# Mutating an antibody Fv against a head-to-tail stopper

The target is the head-to-tail stopper from unclassified Caudoviricetes: MSRGEPVIVHRGPRYDRFGNTIDGGGDVTVRGVVAPGAASRWAESVRDGRSIAYTVFITGQPRDIDTGDAVAIGADDLVTIRDARELSIVVNDWRSPWTARRGLELVALGGVG

The starting Fv, with VH and VL each numbered sequentially: VH: EVQLVESGGGLVQPGGSLRLSCAASGFTVSDYYMSWVRQAPGKGLEWVSVITDDGDISYADSVKGRFTISRHNSKNTLYLQMNSLRAEDTAVYYCARDTETDQVWGQGTTVTVSS VL: DIVMTQSPSFLSASVGDRVTITCRASQGVFPFVAWYQQKPGKAPKLLIYATSDLASGVPSRFSGSGSGTEFTLTISSLQPEDFATYYCQQDTPYSPLTFGQGTKLEIK

Here is the predicted structure of the unmutated complex.
Amino acid sequence: MSRGEPVIVHRGPRYDRFGNTIDGGGDVTVRGVVAPGAASRWAESVRDGRSIAYTVFITGQPRDIDTGDAVAIGADDLVTIRDARELSIVVNDWRSPWTARRGLELVALGGVG
Amino acid sequence: EVQLVESGGGLVQPGGSLRLSCAASGFTVSDYYMSWVRQAPGKGLEWVSVITDDGDISYADSVKGRFTISRHNSKNTLYLQMNSLRAEDTAVYYCARDTETDQVWGQGTTVTVSS
Amino acid sequence: DIVMTQSPSFLSASVGDRVTITCRASQGVFPFVAWYQQKPGKAPKLLIYATSDLASGVPSRFSGSGSGTEFTLTISSLQPEDFATYYCQQDTPYSPLTFGQGTKLEIK
């Protein structure tokens, strides 16, 4: 059973503290549960005057749907959902203080609204 | 085989103390989220305390200041020190190892706080 | 604290029935909801986490769904081993973990 829909993440390159490339970046597709607009009070608090097009929930480690490889998603990355334009994101990387559950909440931001 | 065995339960007077133990085998306790979960007779579940793999600790408000979770890595054992016990602490206490996709539970140890 | 309220508190059903148990949260908790099964005298067993993901070894007749404040556990074809008490749980990172009061599922 599908646990969401494909979300294209346009990833920039990643570097360590010495400036060495850890990860060259590039486009990957992950699965996420996509909701229109804000899905939480946190999402409303972080939009800073911009409209929220979608909120994406990714439970567990994000993975490339084609390779199964772990994918890092960060604040400088962009997303494409449902073949729409590329959107900037705000990322909430959460870990439960009580259980071993973890995941990401991505707030995909639209234009000034 | 991954296994958790609780011990240390018993009958105790209000205001008393007990230390529960959870002996682990088949894995290293410090690598996982380890929890105490209790269930009062005829009641639901309460997540009492957790120690994460990073060593961060959380307590339910009902036990803060009275209970202390700890682990002893060379004995591969999780502990719950329970002080200032009250009648409402009467429960079966379970030890649990939590991972993202599954859990391992012990069979529980019974604590009865009664005059 | 976030209150999780289950309905019904008690349910009687026959082997082969489709069973649905509902859990309502006092505020939005999606997707941080889990479901547990507990048989008398035994520890709880994790069935569902993250609203709809099956835990390891859980039969596919169990499914979870929901959004916002309303969540369901469904058993598509009840088996004899499914008679137990079921608990929902929220695990939002910003609030203490809480369980629903339980739903006892008994044989009709």

All structures and outcomes here come from computed models and their comparison, not from measurement.

## Around target Phe57 and the Trp98 loop

Candidate 1. What follows from mutating VL Phe30 to Pro, VL Tyr94 to Phe and VL Leu97 to Met?

Prediction: The calculation disfavors this against the baseline, here the starting design. VL Phe30 lies against target Val33 and Phe57, VL Leu97 meets target Trp98, and VL Tyr94 has no lasting partner. Proline may cover less hydrophobic surface, but the candidate cannot be placed reliably.

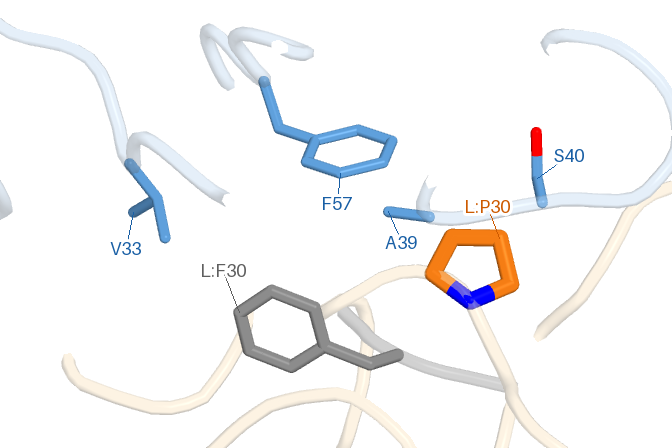
VL Phe30 to Pro near target Val33 and Phe57, with the old side chain gray, the new one orange and the target blue. These views use one predicted model apiece and draw its polar contacts as dashes; the text follows the consensus of the predictions, so the two can differ.

Candidate 2. How do VH Ser58 to Asn, VL Tyr49 to Phe and VL Pro93 to Val fare?

Prediction: They make little difference, and the baseline stays. VH Asn58 adds a hydrogen bond to the target Pro97 backbone, VL Phe49 still meets target Arg101, and VL Val93 loses proline's contact with target Trp94. Gain and loss may cancel.

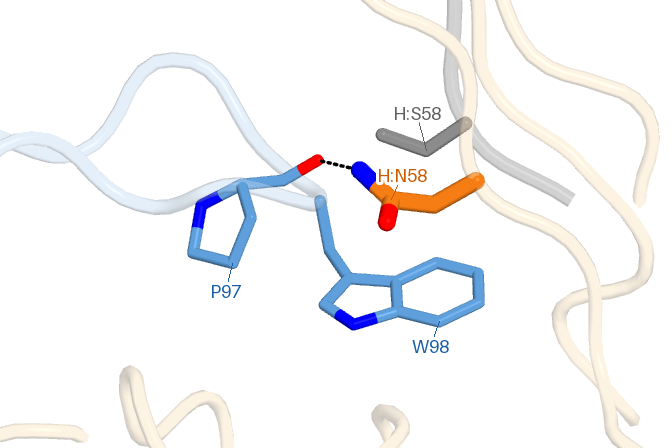
VH Ser58 to Asn beside target Pro97 and Trp98.

Candidate 3. What about VH Glu100 to Pro, VL Phe30 to Tyr and VL Asp53 to Asn?

Prediction: This set is strongly disfavored. VH Glu100 originally rests on target Arg102, while VL Asp53 only grazes target Thr59. Proline might distort CDR-H3, though no dependable arrangement emerges to show it.

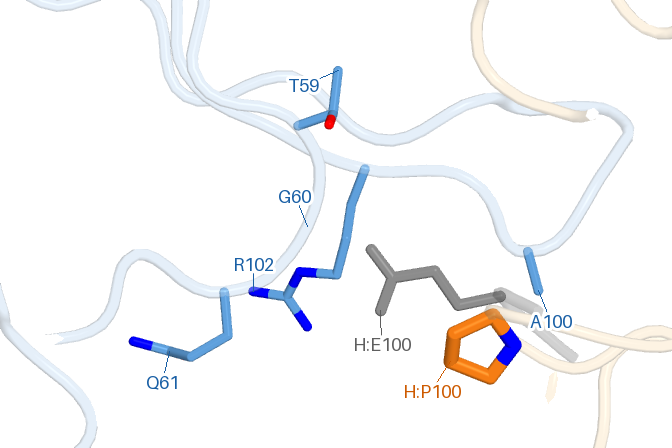
VH Glu100 to Pro, overlaid on the baseline pose near target Ala100 and Arg102.

Candidate 4. What is the effect of VH Val50 to Phe, VL Asp53 to Gln and VL Leu97 to Met?

Prediction: The calculation heavily disfavors them. VH Val50 and VL Leu97 both touch target Trp98, so bulkier or longer replacements could crowd it. The new contacts are uncertain.

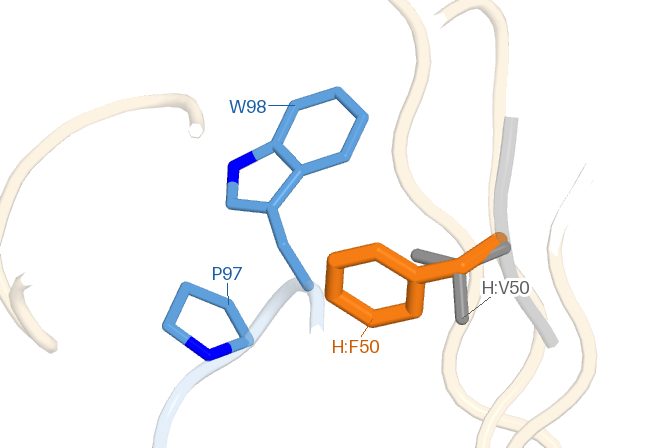
VH Val50 to Phe, overlaid on the baseline pose near target Pro97 and Trp98.

Candidate 5. How do VH Tyr33 to Thr, VH Glu100 to Ala and VL Leu54 to Asp compare?

Prediction: They are disfavored. VH Tyr33 spans target Trp98, Thr99 and Ala100 and hydrogen-bonds to the Ser96 backbone; threonine reaches only Thr99. VH Ala100 loses target Arg102, and VL position 54 still makes no steady contact. New polar contacts from VL Asp53 and VL Asp91 apparently fail to compensate.

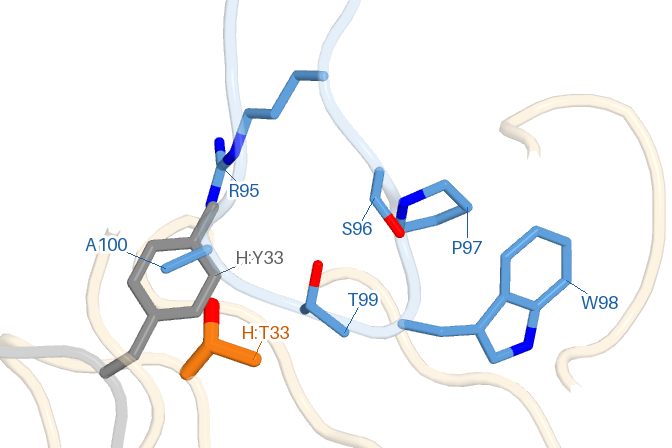
VH Tyr33 to Thr beside target Ser96 through Ala100.

Candidate 6. What happens with VH Asp98 to Ile, VH Glu100 to Trp and VL Asp91 to Thr?

Prediction: The candidate is disfavored by a wide margin. In the baseline, VH Asp98 forms a salt bridge with target Arg101, and VL Asp91 hydrogen-bonds to target Ser96 and Thr99. Removing three acids near the target's arginines may be costly, but the modelled complex is unreliable.

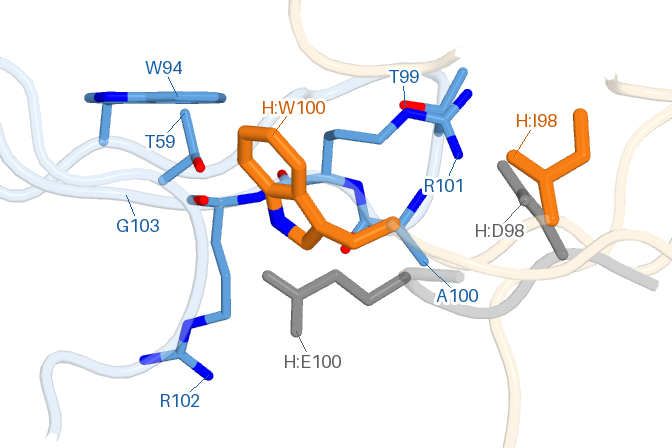
VH Glu100 to Trp and VH Asp98 to Ile, overlaid on the baseline pose near target Thr99 through Arg102.

Candidate 7. Where do VH Tyr33 to Leu, VH Ser58 to Gly and VL Phe32 to Lys lead?

Prediction: The calculation strongly disfavors the result. The original residues touch target tryptophans, Trp98 for the VH pair and Trp94 for VL Phe32. Losing two rings and adding a charge plausibly spoils that packing, although the new geometry is unresolved.

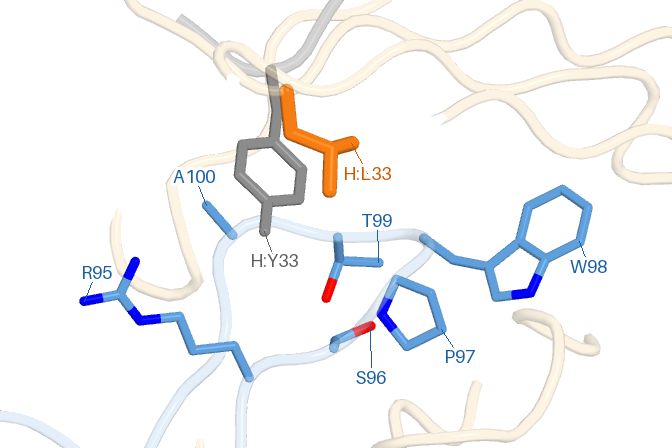
VH Tyr33 to Leu, overlaid on the baseline pose near target Ser96 and Trp98.

Candidate 8. What comes of VH Ser58 to Pro, VL Asp91 to Phe and VL Leu97 to Met?

Prediction: These mutations are disfavored. All three sites border the target's Trp98 loop, and phenylalanine cannot replace aspartate's side-chain hydrogen bonds. Without a trustworthy placement, the cause stays open.

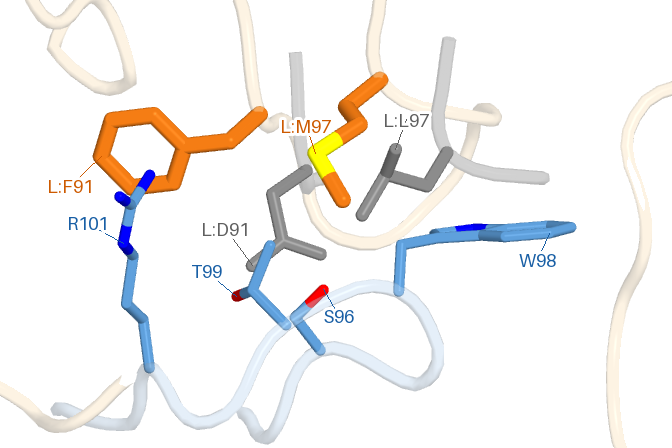
VL Asp91 to Phe and VL Leu97 to Met near target Ser96, Trp98 and Thr99.

Candidate 9. What about VH Tyr33 to Leu, VH Glu100 to Val and VL Ser52 to Lys?

Prediction: The calculation disfavors them sharply. Leucine lacks tyrosine's ring and hydroxyl, valine removes an acid beside target Arg102, and lysine may repel target Arg3, which serine just brushes. No convincing pose is available to test these ideas.

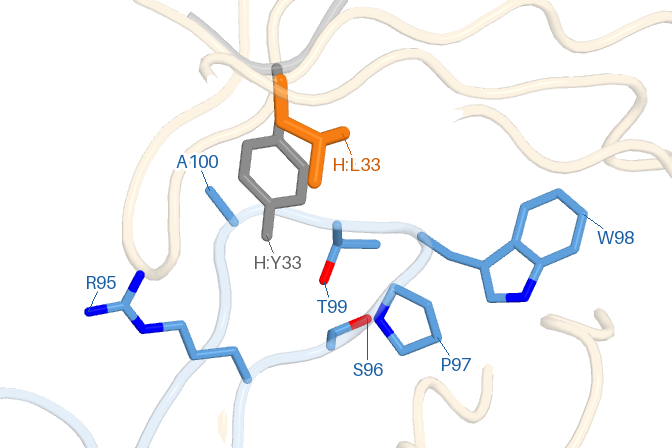
VH Tyr33 to Leu, overlaid on the baseline pose near target Trp98 through Ala100.

## VL against target Arg3, Phe57 and Trp94

Candidate 10. How do VL Phe30 to Leu, VL Tyr49 to Leu and VL Ser52 to Tyr fare?

Prediction: They are favored, and all enter the baseline. VL Leu30 keeps target Phe57 and trades Val33 for Trp94, while VL Tyr52 covers target Arg3 and Val33. VL Leu49 retains target Arg101. The wider coverage may help, though no mutation is isolated.

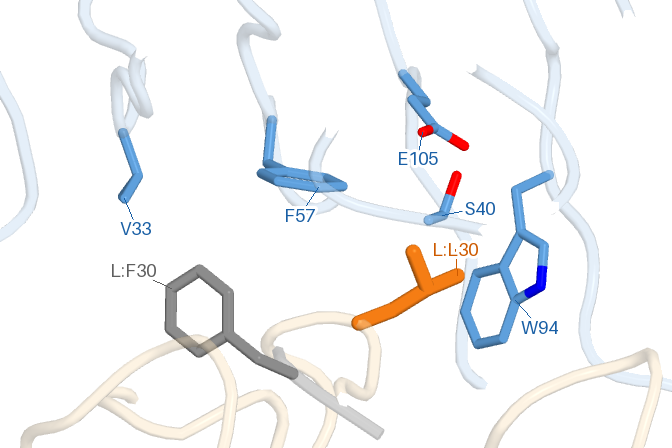
VL Phe30 to Leu among target Val33, Phe57 and Trp94.

Candidate 11. What does VL Phe32 to Val do alone?

Prediction: The calculation favors it, so it is carried forward. Phenylalanine touches target Thr59 and Trp94; valine touches Phe57, Trp94 and Arg101. VL Leu30 also reaches target Glu105, although VL Asp91 stops packing against target Thr99. The smaller side chain probably lets CDR-L1 fit more closely.

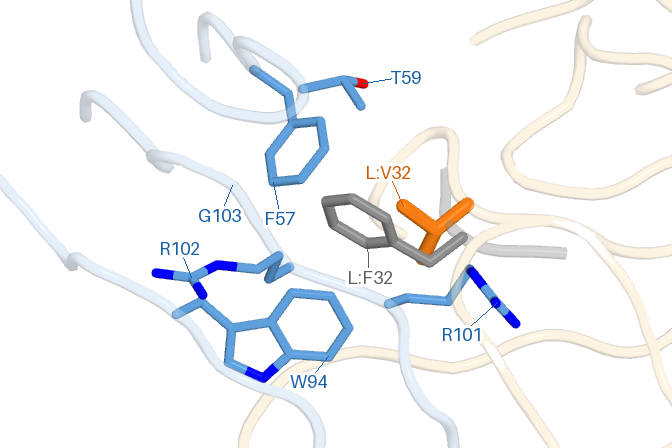
VL Phe32 to Val among target Phe57, Thr59, Trp94 and Arg101.

Candidate 12. And VL Tyr52 to Glu?

Prediction: It is disfavored. Glutamate gives up target Arg3 and Val33 for Ser2. Other VL contacts disappear, while VH gains some, including a salt bridge to target Arg95. This site seems to value a ring over a charge complementary to Arg3.

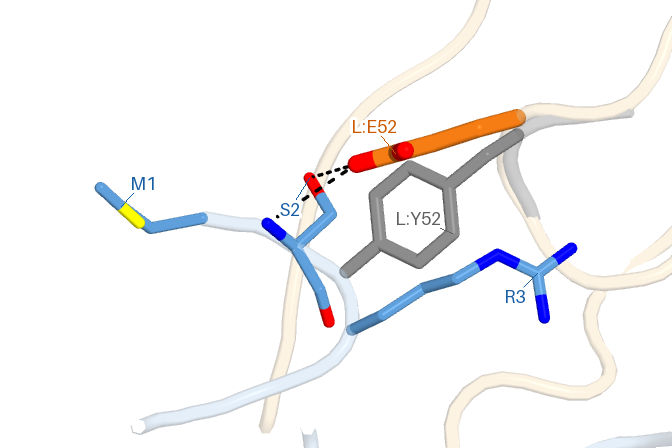
VL Tyr52 to Glu near target Ser2 and Arg3, with the old binder overlaid on the new pose.

## The Trp98 loop and the interface edges

Candidate 13. What follows from VH Val50 to Leu, VH Asp98 to Asn and VL Pro93 to Glu?

Prediction: Favored by the calculation, this becomes the baseline. VH Leu50 stays on target Trp98. VL Glu93 keeps target Ser40 and leaves Trp94 for Arg41, hydrogen-bonding to its backbone. VH Asn98 keeps target Thr99 but loses the Arg101 salt bridge and Ala100 hydrogen bond, and VH Tyr33 loses its bond to target Ser96. The new edge contact may help offset these losses.

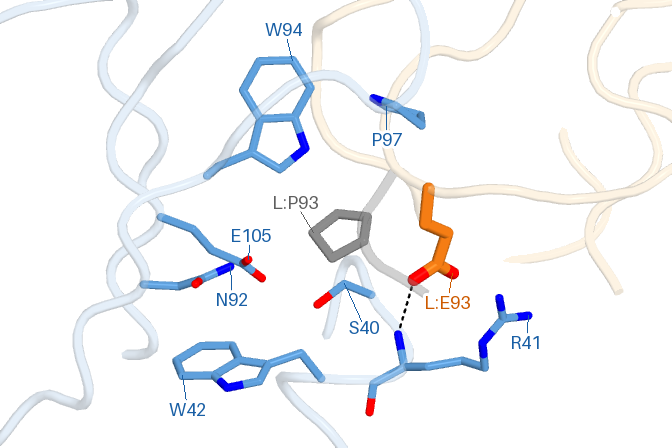
VL Pro93 to Glu beside target Ser40, Arg41 and Trp94.

Candidate 14. How do VH Tyr33 to His, VL Asp91 to Tyr and VL Thr92 to Gln compare?

Prediction: They are strongly disfavored. VL Tyr91 loses aspartate's hydrogen bond to target Ser96, and VL position 92 bonds to target Ala39 instead of Trp94. VH His33 gains target Trp98, but VH Trp47 and VH Leu50 lose it, suggesting an unhelpful rearrangement of that pocket.

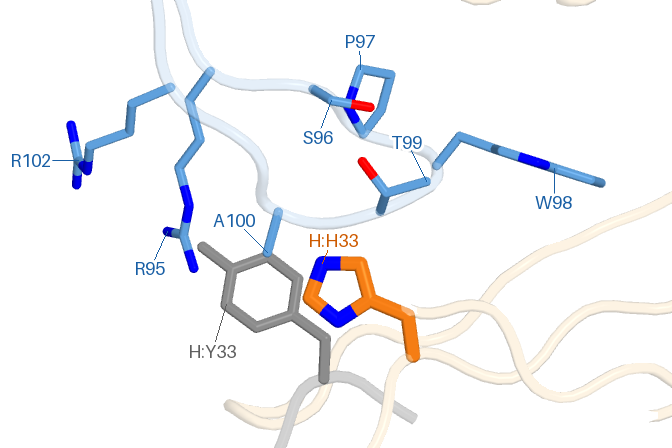
VH Tyr33 to His beside target Trp98, Thr99 and Ala100.

Candidate 15. What happens on reverting VH Asn98 to Asp?

Prediction: The calculation disfavors the reversion. Aspartate restores the target Arg101 salt bridge and Ala100 hydrogen bond, yet VH Glu100 shifts from those residues to target Arg102, and VL Thr92 loses its backbone bond to target Trp94. The salt bridge may not repay these shifts or the cost of burying charge.

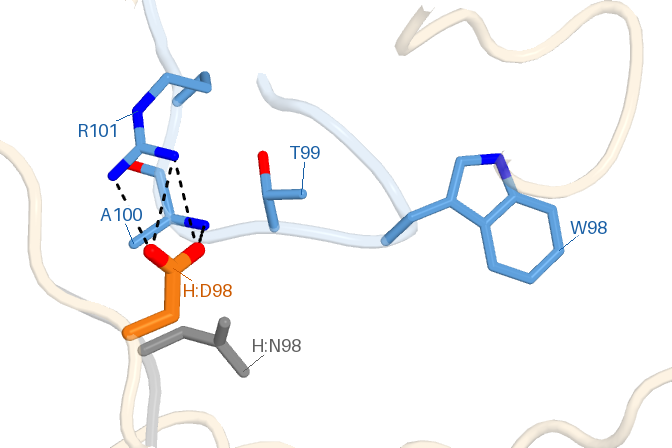
VH Asn98 to Asp beside target Thr99, Ala100 and Arg101.

Candidate 16. What does VL Tyr52 to Phe change?

Prediction: The result is about level, so tyrosine stays. Phenylalanine preserves the packing against target Arg3 and Val33 and the backbone hydrogen bond to Arg3, and adds Ser2. The hydroxyl appears dispensable.

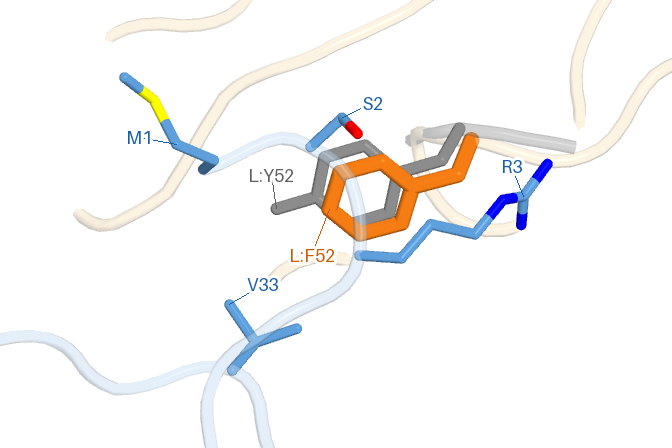
VL Tyr52 to Phe beside target Ser2, Arg3 and Val33.

## The whole interface

Candidate 13, which inherits the mutations of candidates 10 and 11, is the best overall and is strongly favored over the start: VH: EVQLVESGGGLVQPGGSLRLSCAASGFTVSDYYMSWVRQAPGKGLEWVSLITDDGDISYADSVKGRFTISRHNSKNTLYLQMNSLRAEDTAVYYCARNTETDQVWGQGTTVTVSS VL: DIVMTQSPSFLSASVGDRVTITCRASQGVLPVVAWYQQKPGKAPKLLILATYDLASGVPSRFSGSGSGTEFTLTISSLQPEDFATYYCQQDTEYSPLTFGQGTKLEIK

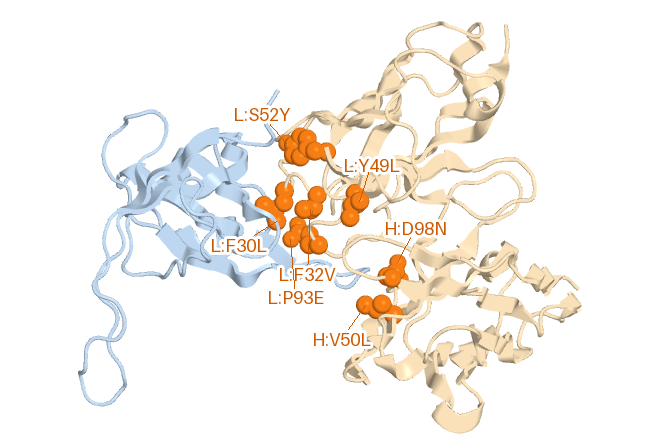
The final complex, with the target pale blue, the binder pale orange and the mutated side chains as orange spheres.

The predictions favor holding the target's Trp98 loop with aromatic VH Tyr33 and VH Trp47, aliphatic VH Leu50 and hydrogen-bonding VL Asp91. In the final setting they prefer neutral VH Asn98 to aspartate, with VH Glu100 and VL Leu49 against target Arg101.

On target Phe57 and Trp94, they favor compact VL Val32 over phenylalanine. Beside target Arg3 and Val33, they favor an aromatic ring at VL position 52 over glutamate. VL Leu30 extends the hydrophobic patch and VL Glu93 reaches target Arg41, though both, like VH Leu50 and VL Leu49, are supported only within groups of mutations.

The predictions discourage replacing VH Tyr33, VH Glu100, VL Asp91 or VL Leu97. Every candidate that does so is disfavored, although each also carries other mutations.